Side-chain edits in a nanobody directed at an archease domain protein

A helical glutamine, polar among aromatic and aliphatic neighbours, marks the site studied here on an archease domain-containing protein from the Terrabacteria group. The binder is a nanobody (VHH). All structures and binding effects described here are computed, not measured.

Target sequence: MPETREILGFEEIEHTADWAYRVWGSNLEELFIRAAQGLYYLAGAKLGEGESIEREIEVRGIDAESLLVATLNELLHLHDQENLAVETLNILLFEPTRMEAKLSLKPVQEWIKDIKAATYHNIAIKPTEEGLEVTLVLDV

Starting nanobody: QVQLVESGGGLVQPGGRLRLSCAASGFNSGYIVMQWYRQSPGTERELVAAINSWSGSTDYGDSVKGRFTISRDNAKTTVYLEMNSLKPEDTATYYCSAFDGTKDYWGRGTQVTVSS

Backbone model:
Amino acid sequence: MPETREILGFEEIEHTADWAYRVWGSNLEELFIRAAQGLYYLAGAKLGEGESIEREIEVRGIDAESLLVATLNELLHLHDQENLAVETLNILLFEPTRMEAKLSLKPVQEWIKDIKAATYHNIAIKPTEEGLEVTLVLDV
Amino acid sequence: QVQLVESGGGLVQPGGRLRLSCAASGFNSGYIVMQWYRQSPGTERELVAAINSWSGSTDYGDSVKGRFTISRDNAKTTVYLEMNSLKPEDTATYYCSAFDGTKDYWGRGTQVTVSS
């Protein structure tokens, strides 16, 4: 069955005590982009009207998993501190322990469910036949 | 008010090509997936192509792989379907669709007819 949701590259995992979602992609860059998209989807985030704000970010970690968690937490901090969310995310540099991206940001109009943090709980980026996958656990 | 407007359909000979466009208006940047569907009389709509709005990843129905290409412009306001090596079985009404995370939006469709 051809299903358009497969192209999303993420899905919420059945509710338990914590929130979790699975992300898959053909490579690490795609995985990171889809993880970010999934984070906003789970939060119910909608961008407001207003001028885009351009920003570059640098995220560091000791491995790909820590880079991913740090990236997601940077996005959560933009909302928490500035009421901003990503409109576009362009990766400028992607290395095993460092990622730089250019963000276009807009004010948040809606944010339905609070997410305190992306966590390291059981995080492992695993190879698949089609690329990579990871499960992310969110602290709410 | 969200609107999706398809254009570019028409009559073309077998082996020909067409380019469909889907103009989006009334949207903010919340769309996650943009899609093309098609429907022939007496059948259900079938997925033709999809593109993830953030990653640019694409997917295609089996019957069109290698012949059709979905893309979007840099402003993310228009989605295209490039159709090559057209066959009579590609005859259908083609619909643009967008998914914003909670709702699916649909255009009114554009007719593609592949015949001698």

Numbering is sequential along each chain and follows no antibody scheme. In the starting model the glutamine, target Gln37, meets Asn52 and Trp54 of the nanobody's CDR2 loop. Each trial edits the parent sequence, meaning the best design so far, and is compared with it.

1. The edit is Phe99 to Tyr in CDR3, where the phenylalanine rests against target Arg5. In a word, predicted binding is worse. The variant cannot be placed reliably on the target, so its contacts are unknown. The added hydroxyl may be hard to accommodate without a hydrogen-bond partner. Phe99 stays.

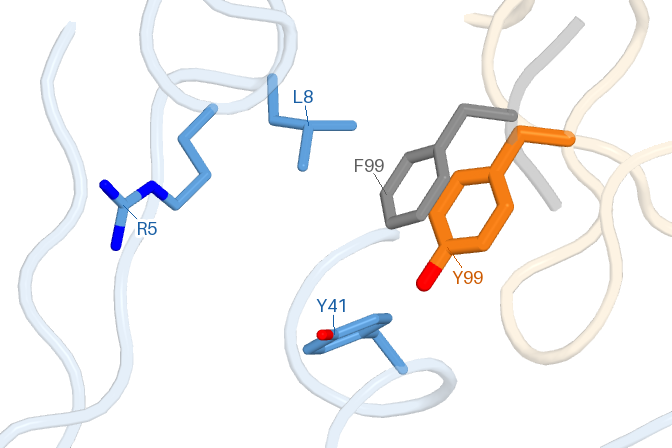
Phe99 to Tyr, with the old side chain in gray, the new one in orange, and target Arg5, Leu8 and Tyr41 in blue. Here and below, any dashes link polar atoms that lie close in one sampled model; the text follows the consensus of the predictions, so the two can differ.

2. The edit is Ile32 to Arg in CDR1, where the isoleucine grazes target Gln37. Assessed against the target, the variant shows a predicted loss in affinity. No dependable model of the complex emerges, but a long, charged side chain may be ill suited to this largely uncharged patch. The edit is dropped.

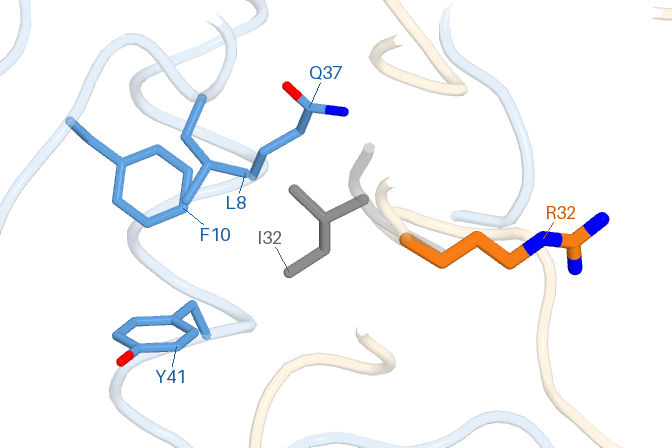
Ile32 to Arg, with target Leu8, Phe10, Gln37 and Tyr41.

3. The edit is Gln35 to Ser in CDR1, where the glutamine lies against target Thr4. It is of interest because it leaves predicted binding about the same. The shorter serine only brushes Thr4, which suggests that the original contact contributes little. The parent sequence keeps Gln35.

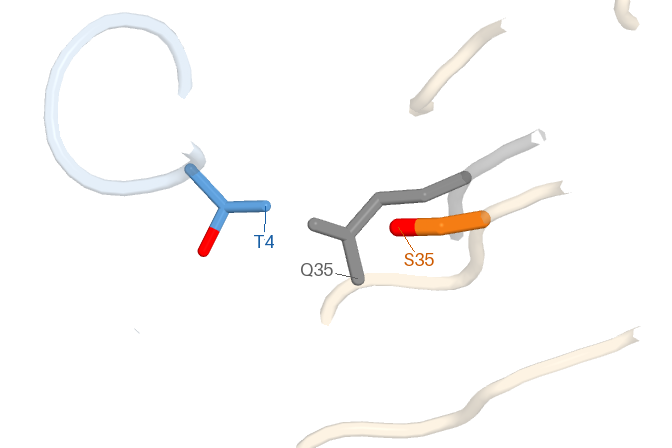
Gln35 to Ser, with target Thr4.

4. The edit is Asn52 to Trp in CDR2. The asparagine hydrogen-bonds to target Gln37 and to the backbone of target Ile7 and Leu8. Put briefly, the prediction is worse. The variant's position on the target is uncertain. A bulky indole probably cannot reproduce the bonds that a compact amide makes here, and Asn52 is retained.

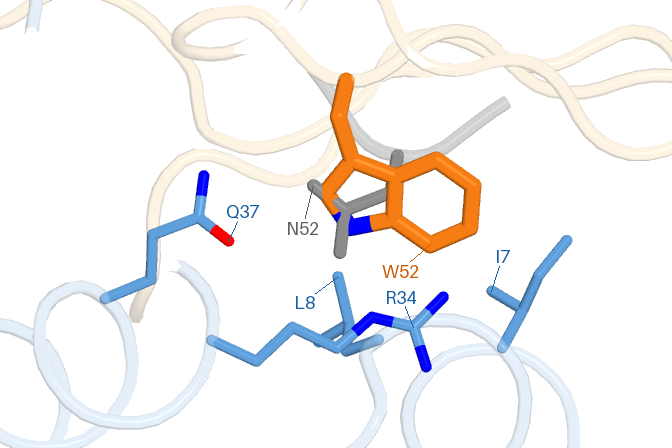
Asn52 to Trp, with target Ile7, Leu8, Arg34 and Gln37.

5. The edit is Asp100 to Glu in CDR3, where the aspartate forms a salt bridge with target Lys46. Relative to the parent sequence, the variant loses computed affinity. It yields no trustworthy binding geometry. Since the charge is conserved, the extra length or flexibility of glutamate may be responsible. Asp100 stays.

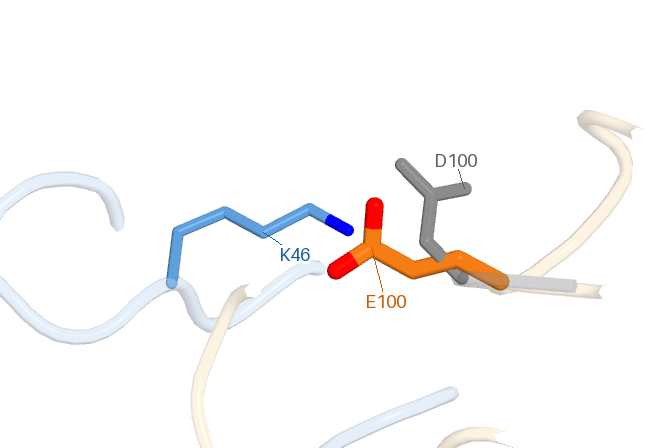
Asp100 to Glu, laid onto the earlier design's pose, with target Lys46.

6. The edit is Trp54 to His in CDR2, where the tryptophan nestles among target Ile33, Ala36, Gln37, Tyr40 and Val86. The change merits attention because it is predicted to impair binding. The new contacts cannot be assigned, but a smaller, more polar ring would be expected to cover less of this mostly hydrophobic surface. Trp54 is kept.

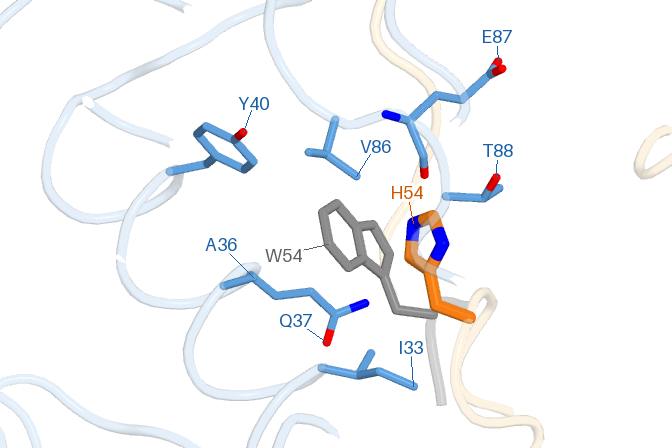
Trp54 to His, with target Ile33, Ala36, Gln37, Tyr40 and Val86.

7. The edit is Ser57 to His in CDR2, where the serine hydrogen-bonds to target Glu30 and Arg34. The computed result, in short, is worse. No clear binding arrangement is found. In this parent sequence, histidine may forfeit the serine's bonds without adding enough packing to compensate. The edit is not carried forward.

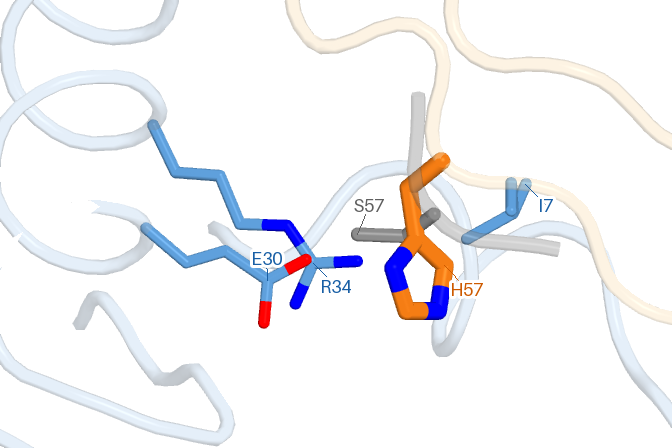
Ser57 to His, with target Ile7, Glu30 and Arg34.

8. The edit is Asp104 to Thr in CDR3, where the aspartate has no persistent contact with the target. The variant shows a predicted gain in affinity and becomes the parent sequence. Thr104 only grazes target Met1, and nanobody Asn52 loses its bond to the backbone of target Leu8. These contacts do not explain the gain, which may be an indirect effect of loop shape or charge.

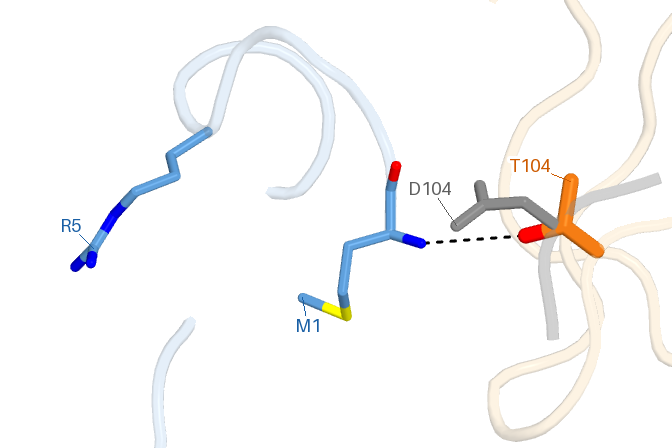
Asp104 to Thr, with target Met1 and Arg5.

9. The edit is Ser29 to Ala in CDR1. In the current parent sequence, the serine sits against target Glu87 and hydrogen-bonds to it. The change is instructive because it greatly weakens predicted binding. The variant has no reliable placement. Alanine lacks only the hydroxyl, so the missing hydrogen bond is a likely cause. Ser29 stays.

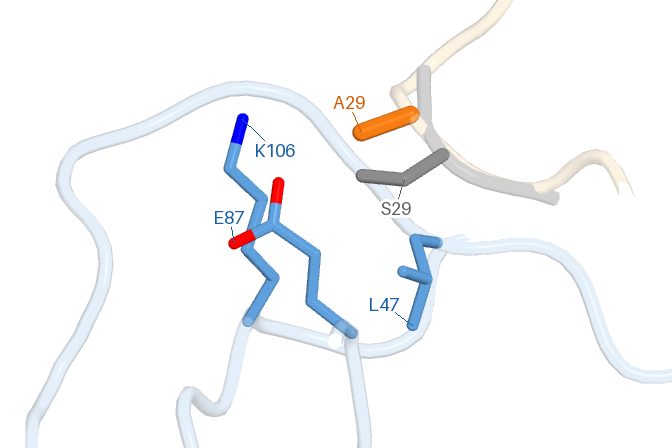
Ser29 to Ala, with target Leu47, Glu87 and Lys106.

10. The edit is Ser29 to Val, replacing the same CDR1 partner of target Glu87. In brief, modelled binding is far worse. The complex is too uncertain to read contacts from. Valine offers more nonpolar surface than alanine, but this apparently does not substitute for the hydroxyl. The parent sequence is unchanged.

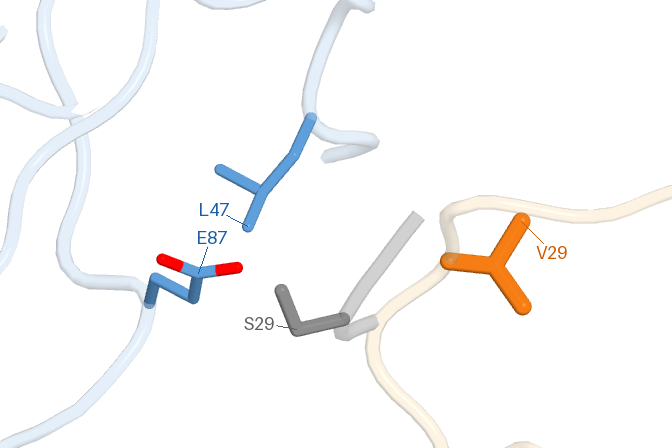
Ser29 to Val, with target Leu47 and Glu87.

11. The edit is Ser29 to Asp, again at the serine bonded to target Glu87. Against the target, this variant shows a large loss in predicted affinity. Its binding mode is unresolved. Charged aspartate, like alanine and valine, has no side-chain hydrogen-bond donor, and it may also repel the glutamate. Ser29 is retained.

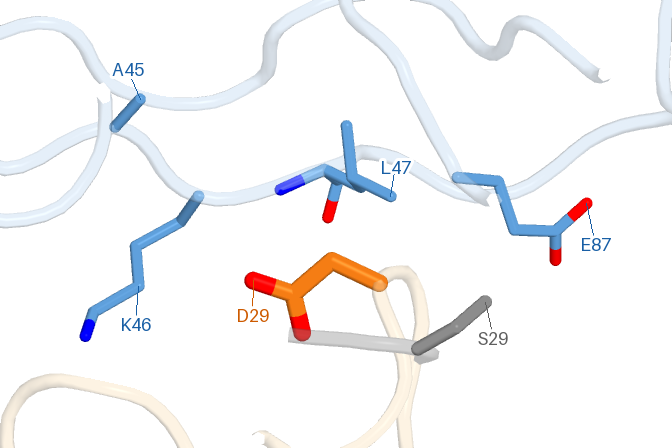
Ser29 to Asp, laid onto the earlier design's pose, with target Ala45, Lys46, Leu47 and Glu87.

12. The edit is Val33 to Pro in CDR1, where the valine currently touches target Pro2 and Ile7. It is notable because it is expected to impair binding severely. No dependable complex is obtained. Proline restricts the backbone and removes its amide hydrogen, so it may distort the chain as well as lose valine's fit against the target. The edit is discarded.

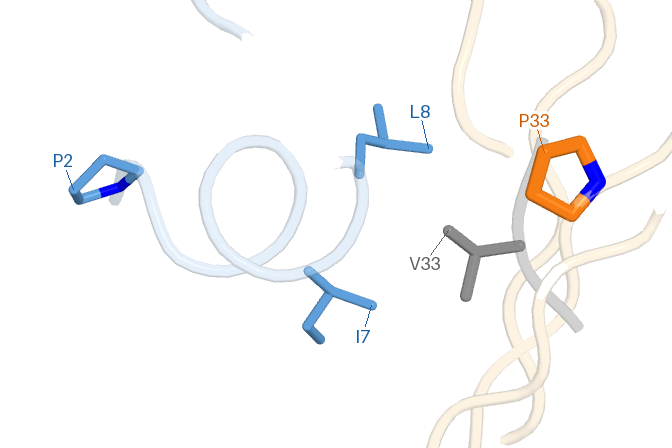
Val33 to Pro, with target Pro2, Ile7 and Leu8.

13. The edit is Gly30 to Leu in CDR1, where the glycine makes no lasting target contact. Summed up, the prediction is far better, and the variant becomes the parent sequence. Leu30 lies against target Tyr40 and Leu47, its backbone hydrogen-bonds to target Gln37, and the nanobody shifts on the site. Nanobody Asn28 now touches target Lys46 and bonds backbone to backbone with target Leu47, while nanobody Tyr31 meets target Gln37. In exchange, nanobody Ile32 leaves target Gln37 and Tyr41, and nanobody Ser57 loses its bond to target Glu30. Leucine probably fills a hydrophobic patch that glycine leaves vacant, anchoring the surrounding loop.

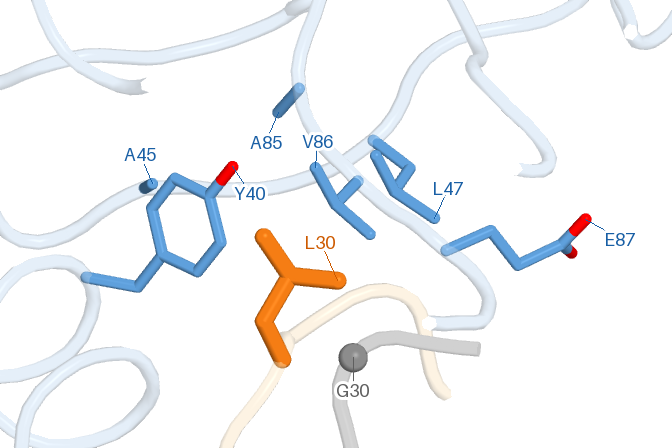
Gly30 to Leu, with target Tyr40, Ala45, Leu47, Ala85, Val86 and Glu87.

14. The edit is Ser57 to Phe in CDR2, where the serine now rests on target Ile7. The variant gains computed affinity and is carried forward. The ring lies across target Glu30, Ile33 and Arg34, presumably covering the isoleucine and the aliphatic stems of the charged residues. The contrast with histidine may reflect a more hydrophobic ring, or a serine that no longer has hydrogen bonds to lose. Because the parent sequences differ, these explanations cannot be separated.

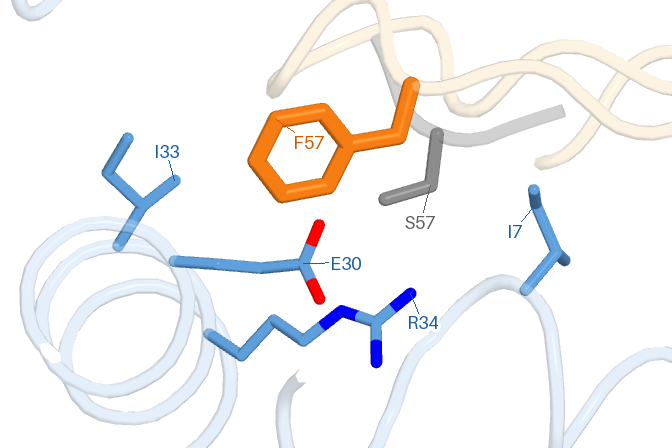
Ser57 to Phe, with target Ile7, Glu30, Ile33 and Arg34.

15. The edit is Val33 to Ala in CDR1, where the valine now contacts target Ile7 and Leu8. The change deserves note because it sharply reduces predicted binding. Ala33 scarcely reaches Leu8, and the nanobody moves, bringing its Ile32 and Phe99 onto that target residue. Nanobody Asn28 loses its backbone pairing with target Leu47 and its bond to target Gln109, and the backbone of nanobody Leu30 releases target Gln37. Together with the proline result, this suggests that valine's branched shape helps hold all of CDR1 in position. Val33 stays.

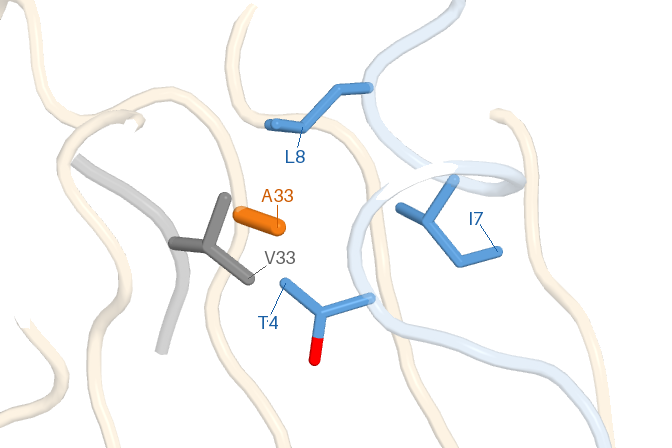
Val33 to Ala, with target Thr4, Ile7 and Leu8.

The best design overall comes from trial 14 and combines Asp104 to Thr, Gly30 to Leu and Ser57 to Phe. It is predicted to bind far better than the starting nanobody, and its interface is modelled with confidence.

Final nanobody: QVQLVESGGGLVQPGGRLRLSCAASGFNSLYIVMQWYRQSPGTERELVAAINSWSGFTDYGDSVKGRFTISRDNAKTTVYLEMNSLKPEDTATYYCSAFDGTKTYWGRGTQVTVSS

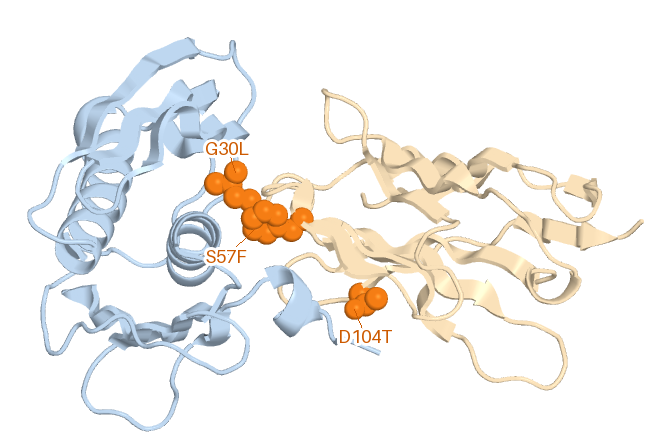
The final complex, with the target in pale blue, the nanobody in pale orange, and the side chains that differ from the start as orange spheres.

The predictions favor a binder that lays large hydrophobic side chains along the target helix from Glu30 to Tyr41. Nanobody Trp54 spans that helix and the strand around target Val86, Leu30 covers target Tyr40 and Leu47, and Phe57 covers target Ile33 and its charged neighbours. Nanobody Val33 supplies a branched, nonpolar contact with target Ile7 and Leu8. Nanobody Asn28, Tyr31, Lys76 and Gly101 also hydrogen-bond to the target in the final model, although no trial tests them.

At the nanobody's polar positions, the predictions favor short side chains: an amide at 52 for target Gln37 and the nearby backbone, a hydroxyl at 29 and aspartate at 100. The latter two preferences come from earlier parent sequences, and neither residue is among the main contacts of the final model. Threonine is preferred to aspartate at 104 for unclear reasons, and position 35 tolerates serine. The edits predicted to be harmful are alanine, valine or aspartate at 29 and proline or alanine at 33, followed less severely by arginine at 32, tryptophan at 52, histidine at 54 or 57, tyrosine at 99 and glutamate at 100.